User: Which surface of the target, a Pseudomonas phage tail assembly chaperone, does this antibody Fv cover?

Target: MSYAVRNDGQGWRAVSGPDNVGNDEWYCIGIPPDPVPSPLTKEELAATERSYRDQELARGVWLRDRHRDQTEIAMVTTLSADQFIQLLVHMQALRDWPQSADFPDANFRPVAPTWMAEHIS

Starting Fv: VH: EVQLVQSGAEVKKPGSSVKVSCKASGGTLSKYLISWVRQAPGQGLEWMGGYIPFFDVKNYAQKFQGRVTITADESTSTAYMELSSLRSEDTAVYYCARGAAIREGGTLRLTLALAYWGQGTLVTVSS VL: DIQMTQSPSSLSASVGDRVTITCRASQSISTYLNWYQQKPGKAPKLLIYDADSLQSGVPSRFSGSGSGTDFTLTISSLQPEDFATYYCQQTHSYPFTFGQGTKLEIK

The two are predicted to dock like this:
Amino acid sequence: MSYAVRNDGQGWRAVSGPDNVGNDEWYCIGIPPDPVPSPLTKEELAATERSYRDQELARGVWLRDRHRDQTEIAMVTTLSADQFIQLLVHMQALRDWPQSADFPDANFRPVAPTWMAEHIS
Amino acid sequence: EVQLVQSGAEVKKPGSSVKVSCKASGGTLSKYLISWVRQAPGQGLEWMGGYIPFFDVKNYAQKFQGRVTITADESTSTAYMELSSLRSEDTAVYYCARGAAIREGGTLRLTLALAYWGQGTLVTVSS
Amino acid sequence: DIQMTQSPSSLSASVGDRVTITCRASQSISTYLNWYQQKPGKAPKLLIYDADSLQSGVPSRFSGSGSGTDFTLTISSLQPEDFATYYCQQTHSYPFTFGQGTKLEIK
């Protein structure tokens, strides 16, 4: 069995020979490669990035609320003053993410402070 | 380059109040820690309090709680420190200072270290 | 409040000497410690932030180290302009307390 495989990896079709292969295809004898998924649309990427932003904001809210509660009762806070300010800056960057020129490119997401992974449970 | 310029020296009587101003040029105050630090003659540095206007984060050292108020006017890029019920032991040079931002692995971080300092304002409390 | 204790309170040294100043916190402050230099009649100047990070424009002969409760400022080869008073400051927890200072004098 021979196939015309799309150069973009998005699928293949059976063909009788190499003369039947289109411009954006290559001739394959044997088992063709599995298709790769279609790229997300702009709208799908934006929805993904808004969902990511909302989940990250939710992670931040309980940390912020705990710190404020601890401060209000004059308790030793779990976060340092520096960590708390880093958290507030990160949460603001997340709120601003959809307005960034780089949105919705996931490579340019606001980066969480390194210590946040240690405090997530 | 950020420059902090403070108001001039003041002579005050015990029991009165003083308000020292700190104007920023070449940068802003709004998203940064603004601290006030004082130094009595021949003595060390004493942190009085700090304020981050954008996040509305204020903290005062317990020694000054109830007597000190730190504010900012973002439209004029000016911070203020008001100290009330003055005593002779409040005679000191009063500094304003501002934190900075650094880039850490592609992320912007505010430092709480005081990168920029005003020239200081001498407040003398005498009868 | 977190107490910051500097040692020594004063120190005499010669140009070219290696100088070490220490700062001890009364409880762990992680790496949230800053070092400042102050000359008479002048505002303090930030040298080191976050224990070991050199502030822009500060000569590389200045270095910081430590974490937790014990911190060190080192000047690898003392210069004439380094004679000043040095302060540590913690920014882990409010209030952001300073050490009492270390006066570095020419021998």

Model: It covers a mostly helical stretch from Ser80 to Gln92, where greasy Ala81, Ile85, Leu88 and Val89 lie beside acidic Asp82. HC and LC mark the binder's heavy and light chains, each numbered sequentially; residues without a chain label are the target's. All structures and binding effects here are computed, not measured.

User: The first trial changes LC histidine 92 to leucine. What happens?

Model: LC His92, in CDR-L3, rests against Ser80 and makes a backbone-to-backbone hydrogen bond with Ala81. Predicted affinity is essentially unchanged, so the starting design remains the parent, the best design so far. Leucine keeps both contacts, probably because that bond needs no particular side chain.

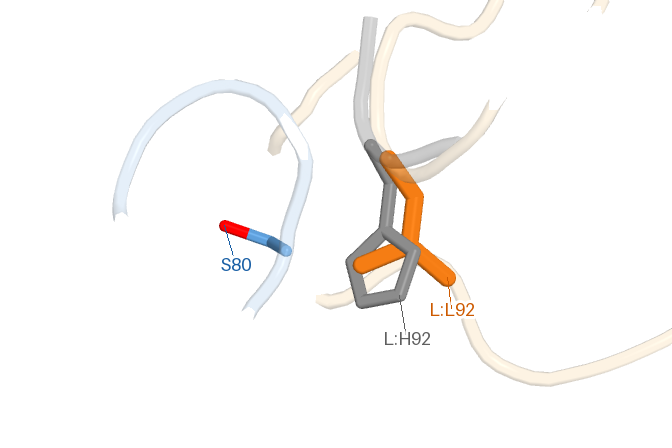
LC histidine 92 to leucine beside Ser80, with the old side chain gray, the new one orange and target residues blue. Each close-up shows one of several predicted models, with close polar atoms joined by dashes; a bond that most other predictions lack is treated as absent in the text.

User: What about LC threonine 91 to phenylalanine?

Model: LC Thr91 only grazes Ala81 and Asp82. The edit comes out ahead in the prediction and joins the parent. The ring lies against Asp82, plausibly filling space threonine leaves open. LC Tyr32 also gains a hydrogen bond to Ser80, and LC Asp50 no longer sits near the like-charged Asp82, but both changes appear in the previous trial without benefit.

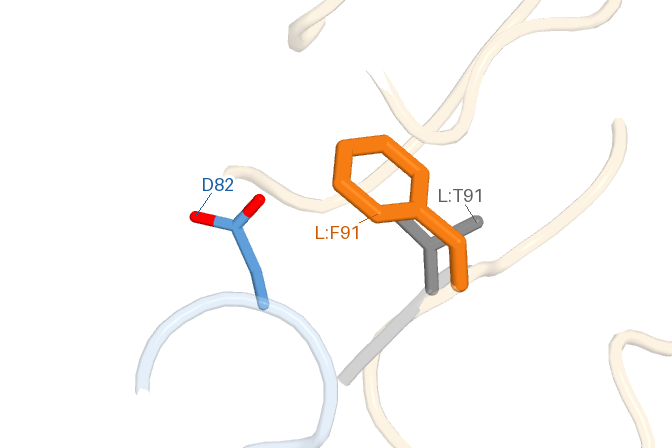
LC threonine 91 to phenylalanine, with Asp82.

User: And HC leucine 33 to phenylalanine?

Model: HC Leu33, in CDR-H1, has no lasting contact with the target. Predicted affinity rises, and the edit is carried forward. Phenylalanine makes no steady contact either, but HC Thr107 gains a hydrogen bond to the Val111 backbone. The ring may act indirectly, by positioning CDR-H3.

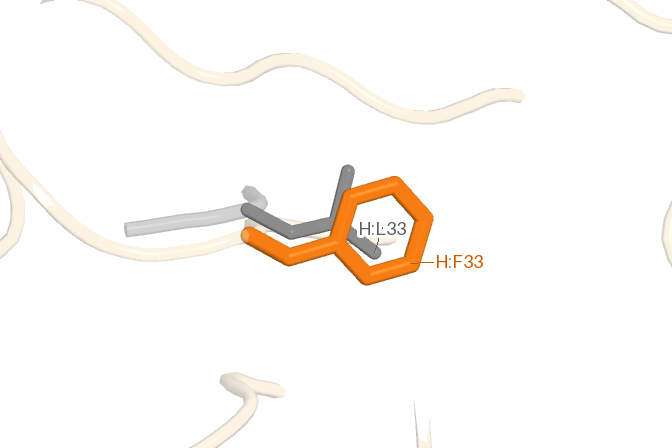
HC leucine 33 to phenylalanine, with no target residue near enough to draw.

User: How does LC tyrosine 32 to glycine fare?

Model: LC Tyr32, in CDR-L1, hydrogen-bonds to Ser80 and leans on Ser80 and Asp82. Its removal is predicted to be tolerated, with no gain, so the parent stays. Glycine loses those contacts, and HC Leu112 loses Ala81. The contacts do not explain why this costs so little.

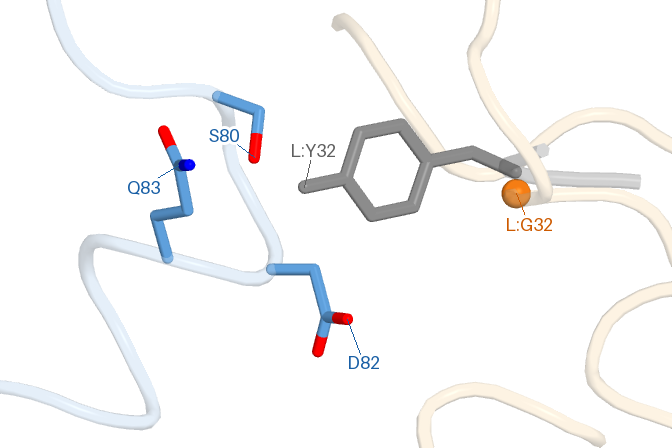
LC tyrosine 32 to glycine, with Ser80, Asp82 and Gln83.

User: Suppose a trial combines HC threonine 107 to arginine, LC aspartate 52 to serine and LC histidine 92 to leucine.

Model: HC Thr107 bonds to the Val111 backbone, LC Asp52 has no steady target contact, and LC His92 bonds to the Ala81 backbone. The combination is predicted to bind more tightly and becomes the parent.

HC Arg107 trades the hydrogen bond for packing against Val111 and Pro113, a target loop that its long side chain may suit. LC Ser52 stays clear of the target, LC Leu92 keeps the backbone bond, and HC Arg109 loses contact with Gln86. Leucine alone was neutral earlier, but no single edit can be credited.

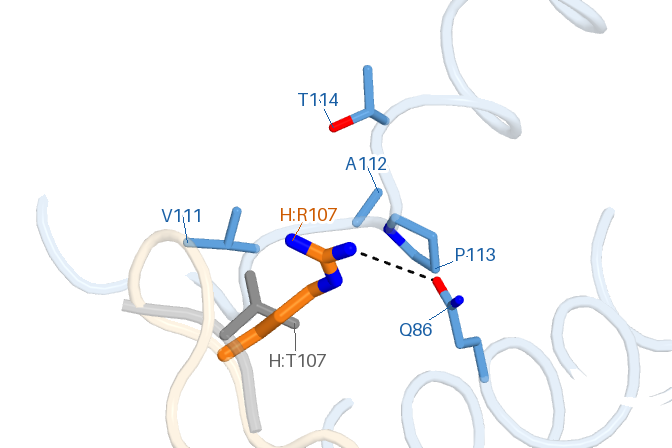
HC threonine 107 to arginine, with Gln86, Val111, Ala112, Pro113 and Thr114.

User: What of LC tyrosine 32 to phenylalanine, leucine 92 to methionine and phenylalanine 96 to tyrosine together?

Model: LC Tyr32 touches Ser80 and Asp82, while LC Leu92 and LC Phe96 meet Ala81. Predicted affinity falls sharply, and the parent is kept. LC Phe32 still packs but lacks the hydroxyl that bonds to Ser80, LC Met92 adds contact with Ser80, and LC Tyr96 stays on Ala81. HC Val57 loses Ile85, and HC Leu108 loses Val89. A new hydroxyl beside Ala81 might disturb the fit, but this trial cannot separate the edits.

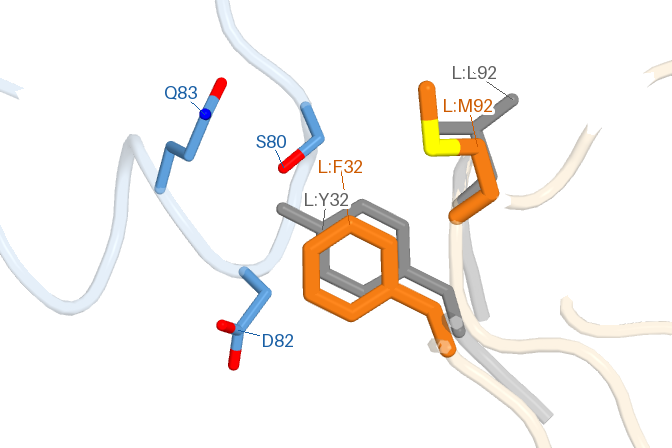
LC tyrosine 32 to phenylalanine and leucine 92 to methionine, with Ser80, Asp82 and Gln83.

User: How about HC arginine 107 to tyrosine, with LC leucine 92 to phenylalanine and LC tyrosine 94 to phenylalanine?

Model: HC Arg107 lies on Val111 and Pro113, LC Leu92 bonds to the Ala81 backbone, and LC Tyr94 rests on Ala81. This set comes out behind in the prediction and is dropped. HC Tyr107 leaves Val111, touches Gln86, His90 and Pro113, and bonds to the Gln86 backbone. Both LC phenylalanines keep their Ala81 interactions. Despite further new contacts, HC Leu108 loses Val89, so the added rings may displace useful packing.

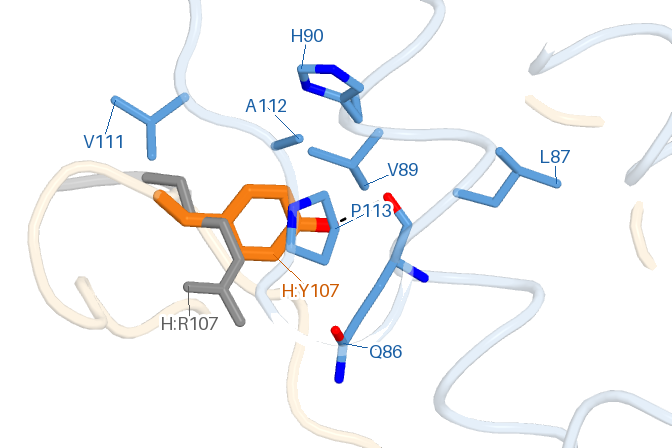
HC arginine 107 to tyrosine, with Gln86, Leu87, Val89, His90, Val111, Ala112 and Pro113.

User: And HC valine 57 to isoleucine, LC tyrosine 32 to aspartate and LC tyrosine 94 to valine?

Model: HC Val57 sits on Ile85, LC Tyr32 on Ser80 and Asp82, and LC Tyr94 on Ala81. Predicted affinity is much lower, so none is adopted. HC Ile57 moves to Leu88, LC Val94 falls out of contact, and LC Asp32 brings a negative charge near Asp82. HC Phe55 also loses Gln92, and HC Leu108 loses Val89. Repulsion and lost packing could both contribute.

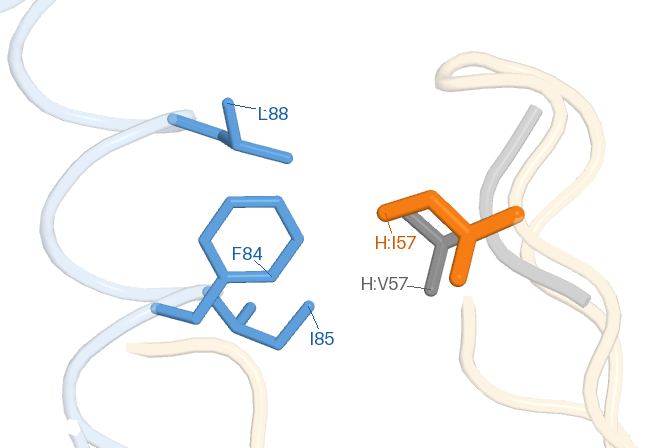
HC valine 57 to isoleucine, with Phe84, Ile85 and Leu88.

User: What does HC serine 30 to asparagine do?

Model: HC Ser30, in CDR-H1, makes no steady target contact. Predicted affinity holds level, and the parent stands. Asparagine makes none either, as one might expect of a polar swap outside the interface.

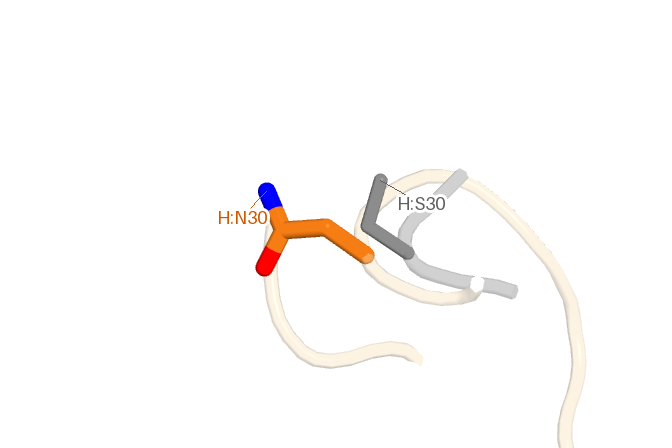
HC serine 30 to asparagine, with no target residue close enough to show.

User: And HC lysine 58 to leucine?

Model: HC Lys58, in CDR-H2, does not engage the target. The design comes out about even in the prediction, leaving the parent in place. Leucine also stays clear. HC Phe55 gains a backbone hydrogen bond to Arg68, and HC Leu112 reaches Ile85 while HC Val57 leaves it; these changes may cancel.

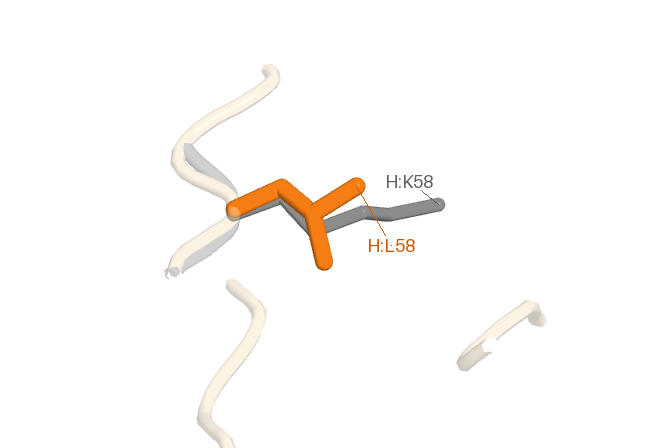
HC lysine 58 to leucine, with no target residue in drawing range.

User: What follows from LC phenylalanine 91 to glycine?

Model: LC Phe91 lies against Asp82. The variant is predicted to bind more weakly, so phenylalanine stays. Glycine merely brushes Ala81, and HC Leu108 loses Val89. Taken with the threonine comparison, this suggests that bulk here helps seat the binder.

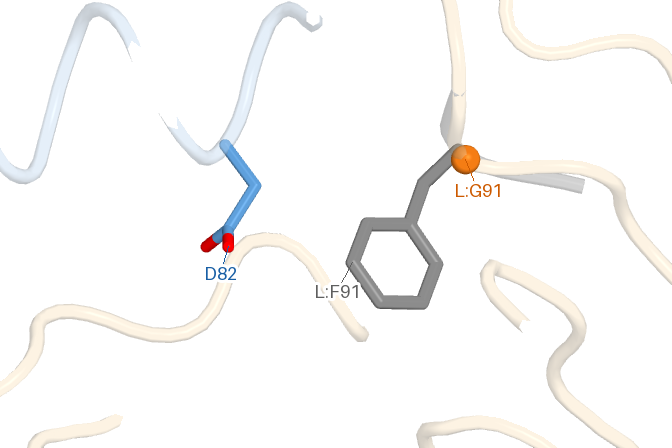
LC phenylalanine 91 to glycine, with Asp82.

User: How about HC isoleucine 52 to phenylalanine?

Model: HC Ile52, in CDR-H2, presses on Ile85. The edit is predicted to be damaging and is not kept. The ring still touches Ile85, but HC Val57 and HC Leu110 both lose that residue, and HC Phe55 loses Gln92. A larger side chain probably crowds out neighbors that share Ile85.

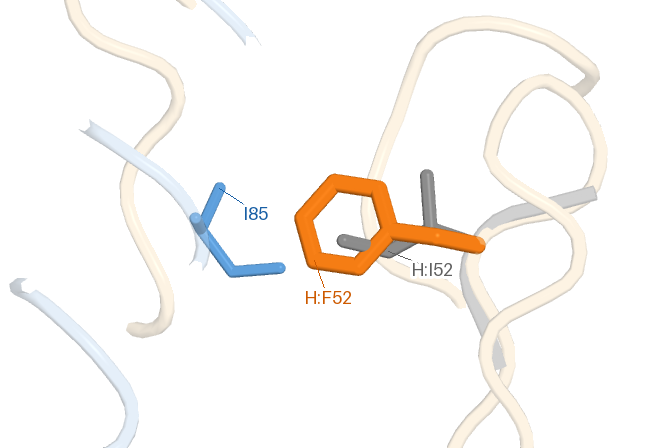
HC isoleucine 52 to phenylalanine, with Ile85.

User: What about HC phenylalanine 55 to methionine?

Model: HC Phe55 spans Leu88, Val89 and Gln92. Predicted affinity falls steeply, and the parent is retained. Methionine keeps Leu88 and Val89 but misses Gln92. The binder shifts on the target, HC Phe54 loses Gln92, and HC Val57 loses Ile85. A flexible chain seems a poor substitute for the flat ring.

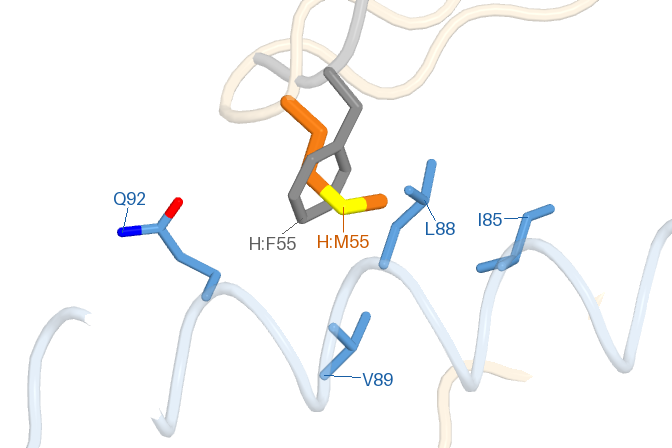
HC phenylalanine 55 to methionine, with Ile85, Leu88, Val89 and Gln92.

User: And HC phenylalanine 55 to tryptophan?

Model: This replaces the same ring over Leu88, Val89 and Gln92. It comes out far behind in the prediction, so phenylalanine remains. Tryptophan also keeps the first two and misses Gln92, while HC Leu108 loses Val89. Since neither a flexible chain nor a larger ring serves, shape probably matters more than greasiness alone.

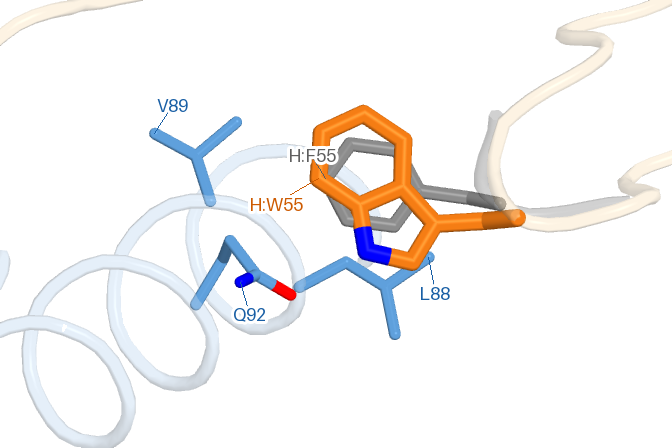
HC phenylalanine 55 to tryptophan, with Leu88, Val89 and Gln92.

User: What happens with LC leucine 92 to isoleucine?

Model: LC Leu92 bonds to Ala81 backbone to backbone. Predicted affinity hardly moves, and the parent is unchanged. Isoleucine preserves the bond, again suggesting that the main chain does the work.

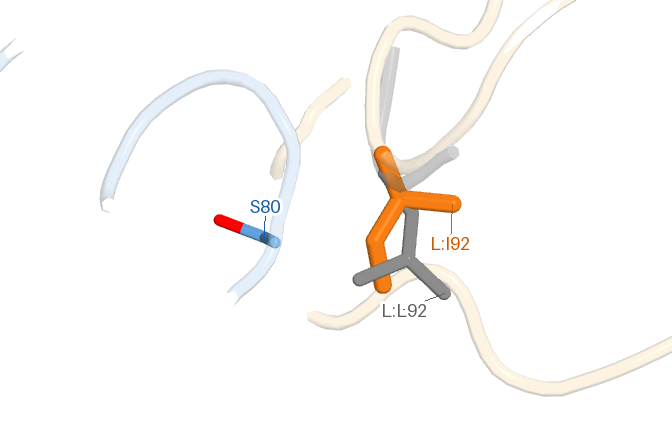
LC leucine 92 to isoleucine, with Ser80.

User: Which design is best overall?

Model: It is the parent carrying HC Phe33 and Arg107 with LC Ser52, Phe91 and Leu92. It is predicted to bind much more tightly than the start, though the modelled interface is only moderately certain.

Final Fv: VH: EVQLVQSGAEVKKPGSSVKVSCKASGGTLSKYFISWVRQAPGQGLEWMGGYIPFFDVKNYAQKFQGRVTITADESTSTAYMELSSLRSEDTAVYYCARGAAIREGGRLRLTLALAYWGQGTLVTVSS VL: DIQMTQSPSSLSASVGDRVTITCRASQSISTYLNWYQQKPGKAPKLLIYDASSLQSGVPSRFSGSGSGTDFTLTISSLQPEDFATYYCQQFLSYPFTFGQGTKLEIK

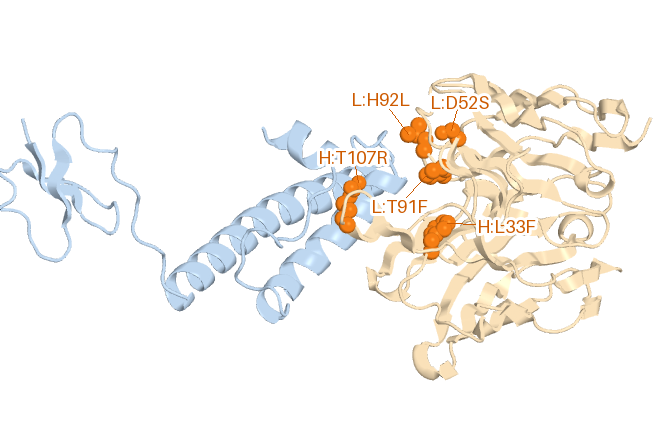
The final complex, with the target pale blue, the binder pale orange and side chains that differ from the start as orange spheres.

User: So what does this target want from a binder?

Model: The predictions favor closely fitted hydrophobic side chains along the helix: phenylalanine at HC 55 over Leu88, Val89 and Gln92, and aliphatic residues around Ile85 and Val89, here HC Ile52, Val57, Leu108 and Leu110. HC Phe54 adds contact with Gln92.

At Asp82, they favor a bulky ring at LC 91, alongside a salt bridge from HC Arg109 that is never tested by an edit. Ala81 is covered by HC Leu112, LC Tyr94 and LC Phe96, and bonds to the backbone of LC 92, which accepts histidine, leucine or isoleucine. Phenylalanine at HC 33 appears to help indirectly, while arginine at HC 107 is supported only in combination.

The predictions argue against methionine or tryptophan at HC 55, phenylalanine at HC 52, glycine at LC 91 and, less certainly, an added negative charge near Asp82.